Interviewer: What is the target, and how does the starting design sit on it?

Designer: The target is an eL8/eL30/eS12/Gadd45 domain-containing ribosomal protein from Bacillota, and the binder is a nanobody, numbered sequentially along its chain. All the structures and binding effects here are computed, not measured.

Interviewer: The target reads: MQKLLNMLGLCARAGRLTTGEKACLDKIRSGGAYVALLDGASAKNAVKSITDACTYHEVPLIRTPEYALGDAIGKPGRMACVVTDEGFAKSIIKIYQSI

The starting nanobody reads: QVQLVESGGGLVQAGGSLRLSCAASGRTSSIFTMGWFRQAPGKEREIVGAISSSSGRTYYADSVRGRVTISRDYAQNTVYLQMNSLKPEDTAVYYCAASPVLFLEGVIPEEDVGYWGQGTQVTVSS

Structure prediction before any mutation:
Amino acid sequence: MQKLLNMLGLCARAGRLTTGEKACLDKIRSGGAYVALLDGASAKNAVKSITDACTYHEVPLIRTPEYALGDAIGKPGRMACVVTDEGFAKSIIKIYQSI
Amino acid sequence: QVQLVESGGGLVQAGGSLRLSCAASGRTSSIFTMGWFRQAPGKEREIVGAISSSSGRTYYADSVRGRVTISRDYAQNTVYLQMNSLKPEDTAVYYCAASPVLFLEGVIPEEDVGYWGQGTQVTVSS
């Protein structure tokens, strides 16, 4: 898990990460998201919205430990993000599936 | 975009066995976890178990652990629930569920389910 969170931090610094529920939904709906991440503490309504969008637009979804996402990307309190670069997304998925 | 069709439900005597099937059709490439939920009369819907599409890892709820097995036929996009040593408390509607969430550990909350099947009734008589 920590290797995943470190990669998210690198992704954020490289400018390849969009945060915030509405911005994430917009990216997922436009085809600009390659993987979505939701914090384990995300509110049920936000989880439902992002999950429905990921389902419809065929975007894989990862759940992080509670309160870990915002800290990893340098934006404490953020509950959702999407990776906007295919290379980073493939690396993140590969790390996650090896856990 | 994805349809889930359950089959194999019915009436069975206590101590008996039953195998449920869930066939997924349509655009299934976004389905990373499949599982089974059940809802008994007067109760909330609860997870029975789940299987990862990529790793084959399985999860089972404590209430059914040791009595059920989930397996998947990747070529046919079908997941199975083999239930053994059935008890009257296993009487419920069983729902197939599919999710874009990559399975890691633990329970899949209902809000993370992307697609539900119609449900199939399992009745266990004493």
């Amino acid at each position: 898990m920590q290797k995943l969170l470190n990669m998210l931090g690198l992704c954020a610094r490289a400018g390849r990460l969009t945060t915030g529920e509405k911005a994430c939904l917009d990216k997922i709906r436009s085809g600009g998201a390659y993987v979505a991440l939701l914090d384990g503490a995300s509110a049920k309504n936000a989880v439902k919205s992002i999950t429905d969008a990921c389902t419809y637009h065929e975007v894989p979804l990862i759940r992080t430990p509670e309160y870990a996402l915002g800290d990893a990307i340098g934006k404490p309190g953020r509950m959702a993000c999407v990776v906007t670069d295919e290379g980073f997304a493939k690396s993140i998925i590969k790390i996650y599936q090896s856990i | 975009q994805v349809q889930l069709v359950e089959s194999g439900g019915g009436l069975v005597q206590a101590g008996g066995s039953l195998r449920l099937s869930c066939a997924a059709s349509g655009r299934t490439s976004s389905i990373f976890t499949m599982g089974w939920f059940r809802q008994a009369p007067g109760k909330e819907r609860e997870i029975v178990g789940a299987i990862s599409s990529s790793s084959g890892r399985t999860y089972y709820a404590d209430s059914v652990r040791g009595r059920v097995t989930i397996s998947r036929d990747y070529a046919q996009n079908t997941v199975y629930l083999q239930m053994n040593s059935l008890k009257p408390e296993d009487t419920a509607v069983y729902y197939c569920a599919a999710s874009p969430v990559l399975f890691l550990e633990g329970v899949i909350p209902e809000e993370d389910v992307g697609y539900w099947g119609q449900g199939t009734q399992v009745t266990v008589s004493s």

Designer: The binder's CDR3 supplies most contacts. Its Pro100 and Leu102 form backbone hydrogen bonds with Leu61 on a target strand, with helices on either side. CDR1 meets the target's Glu58 and Pro60, and CDR2 reaches its last residue, Ile99.

Interviewer: Would alanine in place of Gly114, in CDR3, outcompete the starting design?

Designer: No, it is predicted to lose badly. Glycine only grazes the target's Thr51 and Thr55, yet with alanine the binder has no reliable placement. There may be no room for a methyl group, or the loop may need glycine's backbone freedom.

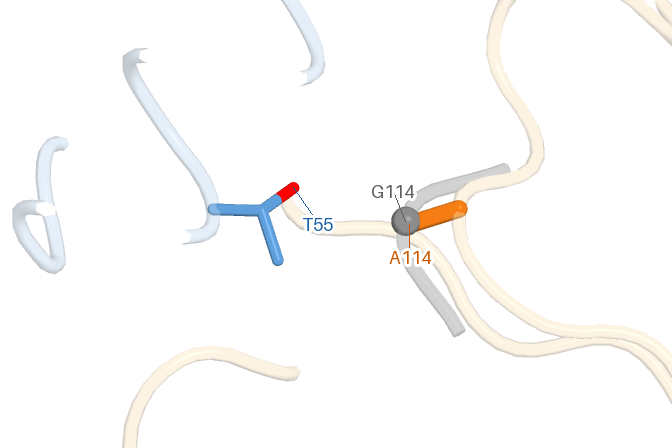
Alanine in place of Gly114 near the target's Thr55, with the old side chain gray, the new orange and target residues blue. The close-ups each come from a single predicted structure, whose polar contacts are dashed; the description keeps to bonds found in a majority of the models.

Interviewer: Tell me plainly whether aspartate in place of Leu104, also in CDR3, helps or harms.

Designer: It harms predicted binding. Leucine rests against the target's Tyr96 and Ile99, while aspartate just brushes Tyr96, although the binder's Phe103 gains a backbone hydrogen bond to that tyrosine. A short, charged side chain may suit these nonpolar neighbours poorly.

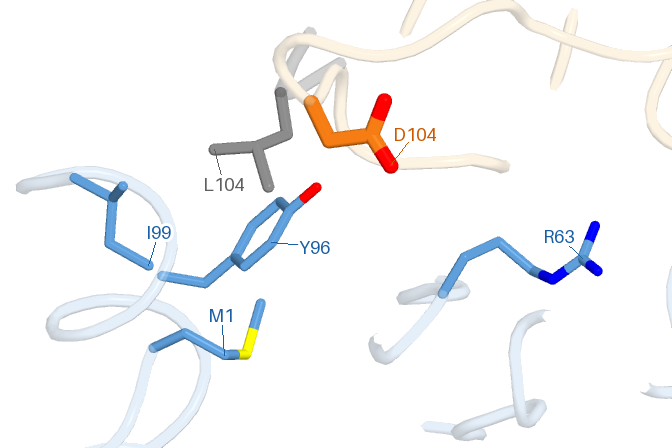
Aspartate in place of Leu104, with the target's Met1, Arg63, Tyr96 and Ile99.

Interviewer: Does glycine in place of Ser30, in CDR1, give better affinity?

Designer: Yes, better predicted affinity, so it enters the working design. Position 30 gives up most of its contact with the target's Glu58, but the binder's Ser29 gains a hydrogen bond to that residue. Glycine perhaps lets the loop turn Ser29 into position.

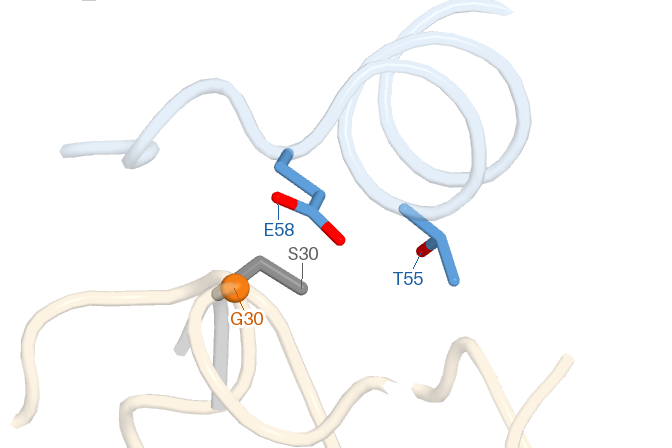
Glycine in place of Ser30, with the target's Thr55 and Glu58.

Interviewer: Where does serine in place of Pro100 land relative to the working design?

Designer: Far below it, by prediction. Serine keeps the backbone bond to the target's Leu61, still touches Cys54 and Thr55, and even hydrogen-bonds to Thr55. However, it loses proline's contact with Thr51, and the binder's Glu111 loses a backbone hydrogen bond to that same threonine. The rigid ring probably both fills this spot and shapes CDR3.

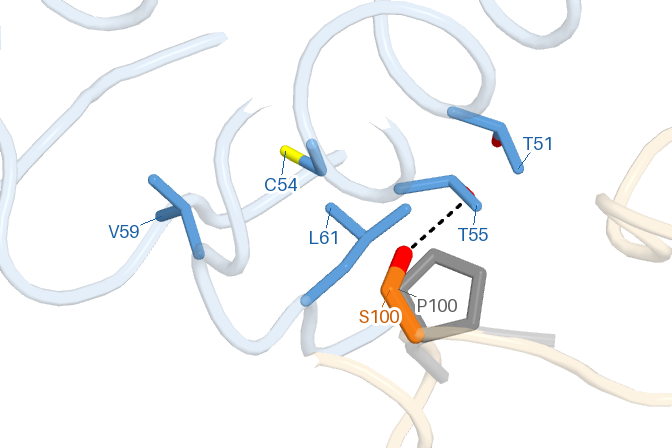
Serine in place of Pro100, with the target's Thr51, Cys54, Thr55, Val59 and Leu61.

Interviewer: With glutamine in place of Leu102, is the binder a weaker or stronger partner?

Designer: Much weaker, the modelling suggests. Leucine nestles among the target's Pro60, Ile62, Ile93 and Tyr96, whereas the glutamine variant finds no convincing position on the target. Burying a polar amide in that greasy pocket is likely costly.

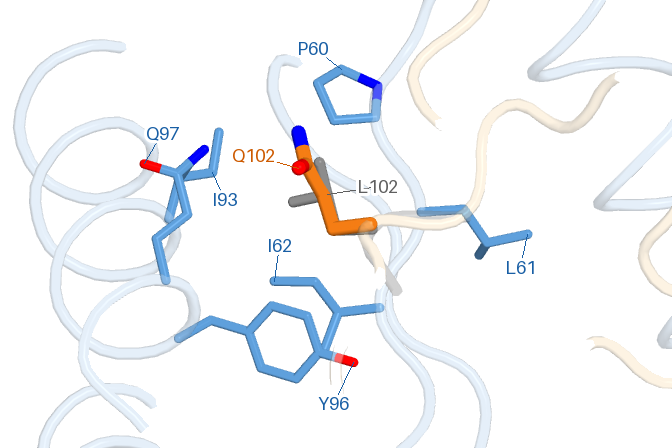
Glutamine in place of Leu102, with the target's Pro60, Leu61, Ile62, Ile93, Tyr96 and Gln97.

Interviewer: Would glutamate in place of Asp112, in CDR3, outcompete the working design?

Designer: Yes, it is expected to, and the mutation is kept. Both acids form a salt bridge with the target's Arg63, but glutamate also lies against the arginine. Its extra methylene seems to add contact while preserving the charge pairing.

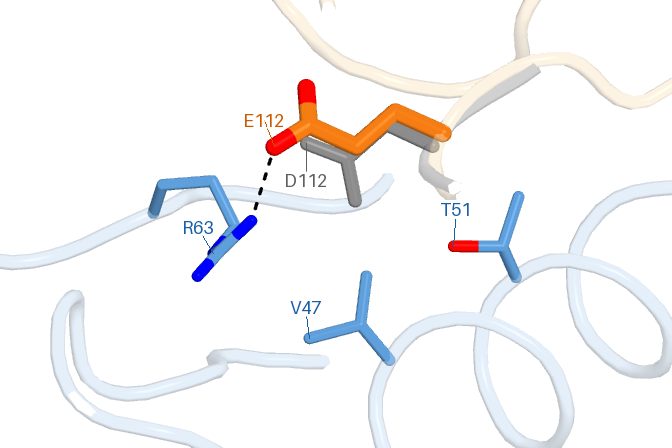
Glutamate in place of Asp112, with the target's Val47, Thr51 and Arg63.

Interviewer: Does tyrosine in place of Ser29 help or harm?

Designer: It harms computed binding. Serine's hydrogen bond to the target's Glu58 disappears, and tyrosine hardly reaches that residue. Tyrosine has a hydroxyl too, but presumably holds it too far out.

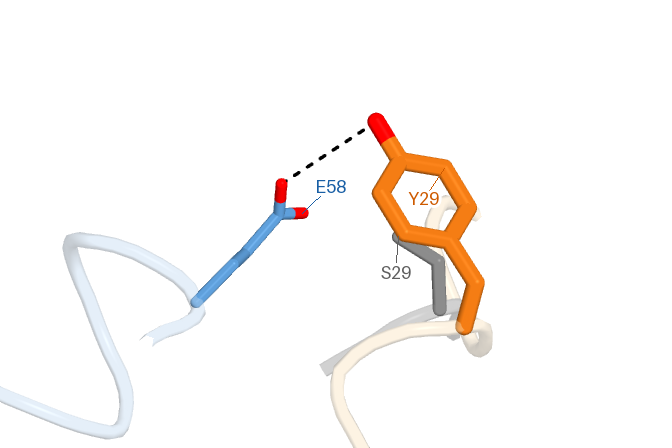
Tyrosine in place of Ser29, beside the target's Glu58.

Interviewer: Is affinity better with tyrosine in place of Arg27, in the same loop?

Designer: No, predicted affinity is poorer. Arginine lies along the target's Glu58 and forms a salt bridge with it, while tyrosine makes only glancing contact. A neutral ring apparently cannot replace the positive charge.

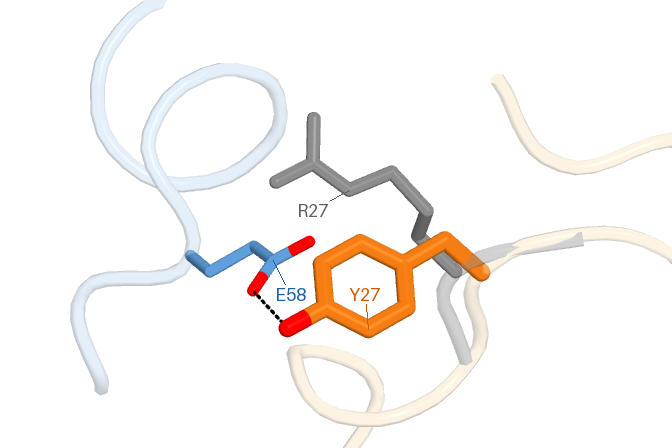
Tyrosine in place of Arg27, beside the target's Glu58.

Interviewer: Where does tyrosine in place of Arg57, in CDR2, land?

Designer: Far below the working design in the predictions. Arginine hydrogen-bonds to the backbone of the target's Ile99, and tyrosine keeps no lasting contact. A long, positive hydrogen-bond donor plausibly suits the end of the chain, where a free carboxylate would sit.

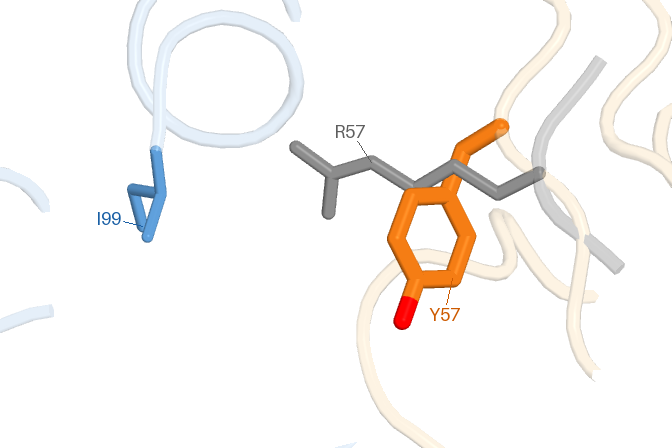
Tyrosine in place of Arg57, near the target's Ile99.

Interviewer: Does lysine in place of Glu111, in CDR3, make a weaker or stronger partner?

Designer: A far weaker one, as modelled. Glutamate sits against the target's Lys44, Val47 and Lys48, with a backbone hydrogen bond to Thr51. Lysine retains only the two lysine contacts, though the binder's Glu112 picks up Val47. Placing a positive charge beside two others probably causes repulsion.

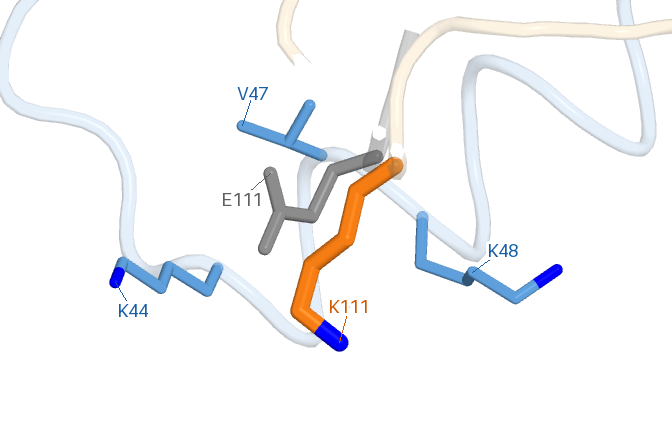
Lysine in place of Glu111, with the target's Lys44, Val47 and Lys48.

Interviewer: Would tyrosine in place of Gly114 outcompete the working design?

Designer: No, it is expected to lose heavily. Glycine's light touch on the target's Thr51 and Thr55 gives way to a complex with no dependable arrangement. Since alanine does the same, this position may tolerate no side chain at all.

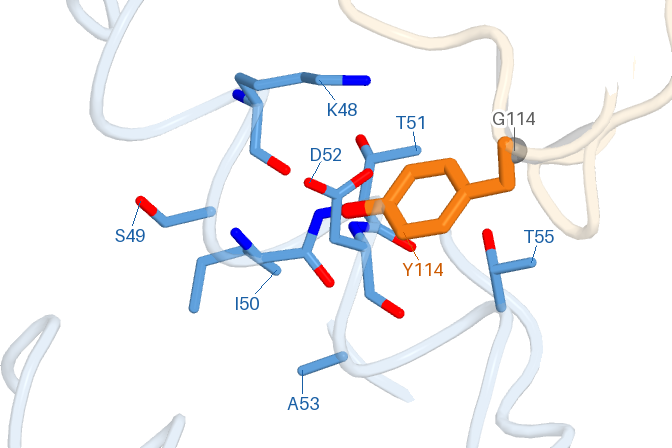
Tyrosine in place of Gly114, laid onto the earlier design's pose, beside the target's Lys48 through Ala53 and Thr55.

Interviewer: Tell me whether valine in place of Leu102 helps or harms.

Designer: It harms, according to the prediction. Valine keeps the backbone bond to the target's Leu61 and the contacts with Ile62 and Tyr96, and adds Gln97. It loses Pro60, Ile93 and a backbone hydrogen bond to Tyr96. It is nonpolar, but seemingly too short to fill the pocket.

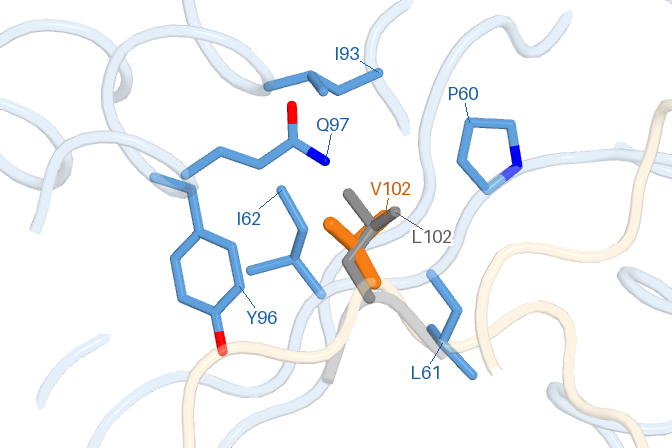
Valine in place of Leu102, with the target's Pro60, Leu61, Ile62, Ile93, Tyr96 and Gln97.

Interviewer: Does tyrosine in place of Pro100 improve affinity?

Designer: No, the predicted affinity is much poorer. Proline fits against the target's Thr51, Cys54 and Thr55, but with tyrosine the binder's placement becomes uncertain. Bulk may be a problem, though serine's result suggests that losing proline is itself costly.

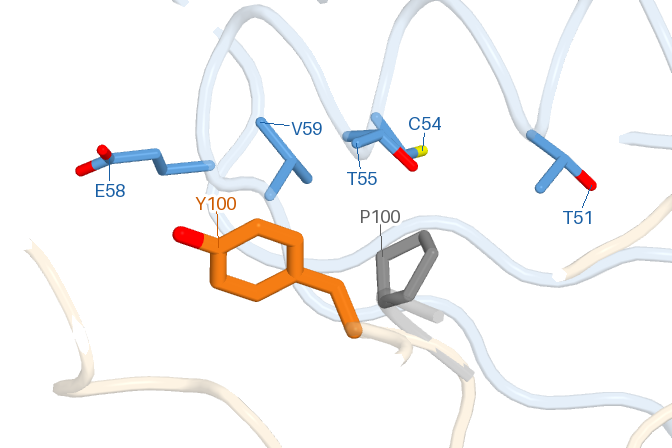
Tyrosine in place of Pro100, with the target's Thr51, Cys54, Thr55, Glu58 and Val59.

Interviewer: Where does phenylalanine in place of Leu102 land?

Designer: Its computed standing is far below the working design. It keeps both of leucine's backbone hydrogen bonds and most contacts, trading the target's Ile62 for Gln97, while the binder's Glu111 loses its bond to the target's Thr51. The ring may fit poorly and shift CDR3, so shape appears to matter as well as greasiness.

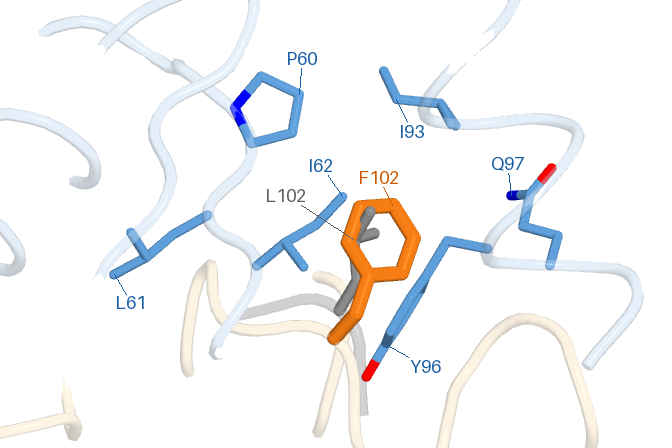
Phenylalanine in place of Leu102, with the target's Pro60, Leu61, Ile62, Ile93, Tyr96 and Gln97.

Interviewer: Is the binder weaker or stronger with glutamine in place of Leu104?

Designer: Stronger, the prediction says, and it joins the working design. Leucine's packing against the target's Tyr96 and Ile99 gives way to faint contacts with Arg63 and Tyr96, and the binder's Phe103 gains a backbone hydrogen bond to Tyr96. Aspartate brings that bond too, so the contacts don't explain the difference. Glutamine's neutrality or length may matter.

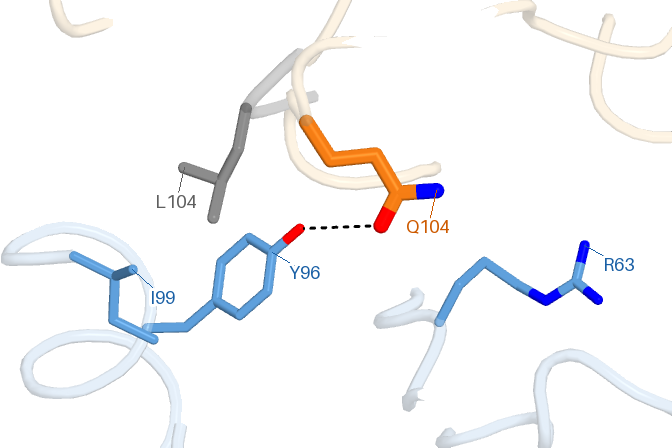
Glutamine in place of Leu104, with the target's Arg63, Tyr96 and Ile99.

Interviewer: Would isoleucine in place of Arg57 outcompete the working design?

Designer: No, it is predicted to lose. Like tyrosine, it forfeits the hydrogen bond to the target's Ile99 and makes no persistent contact. The backbone bond to the target's Tyr96 passes from the binder's Phe103 to Leu102, and Gln104 settles against that tyrosine, but this apparently doesn't compensate.

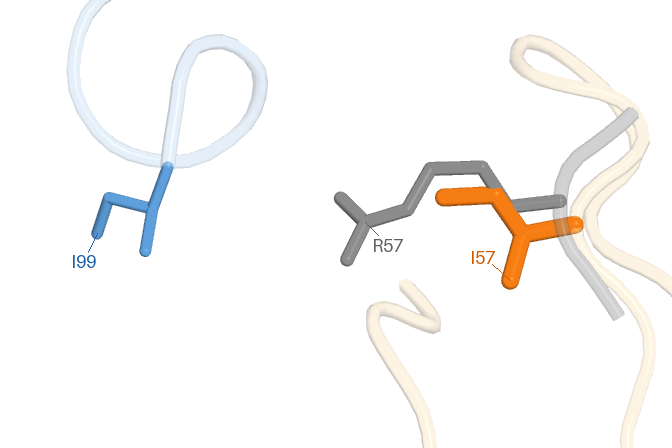
Isoleucine in place of Arg57, near the target's Ile99.

Interviewer: Which design comes out best overall?

Designer: The one carrying Gly30, Gln104 and Glu112 from the steps that are kept. It is predicted to bind far better than the start, with a confidently modelled interface.

Its sequence is: QVQLVESGGGLVQAGGSLRLSCAASGRTSGIFTMGWFRQAPGKEREIVGAISSSSGRTYYADSVRGRVTISRDYAQNTVYLQMNSLKPEDTAVYYCAASPVLFQEGVIPEEEVGYWGQGTQVTVSS

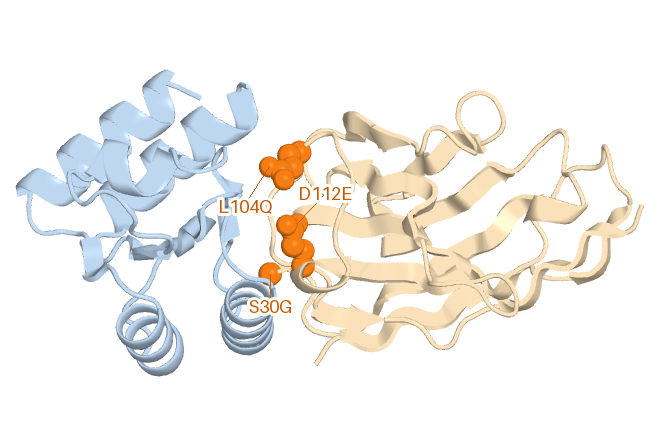
The whole final complex, with the target pale blue, the binder pale orange and the side chains that differ from the start as orange spheres.

Interviewer: What does this target want from a binder?

Designer: The predictions favor a CDR3 that pairs its backbone with the target's Leu61, with proline at binder position 100 against the helix and leucine at 102 in the nonpolar pocket. They favor glutamates at 111 and 112, facing the target's lysines and Arg63 respectively, along with glycine at 114 and neutral, polar glutamine at 104. In CDR1, they favor Arg27 and Ser29 engaging the target's Glu58, with glycine at 30, and in CDR2, Arg57 reaching the target's Ile99.

They argue against adding a side chain at binder position 114, replacing Pro100, or putting a polar, shorter or aromatic residue at 102. They also disfavor positive charge at 111, aspartate at 104, and trading the polar contacts at 27, 29 and 57 for bulky, uncharged side chains.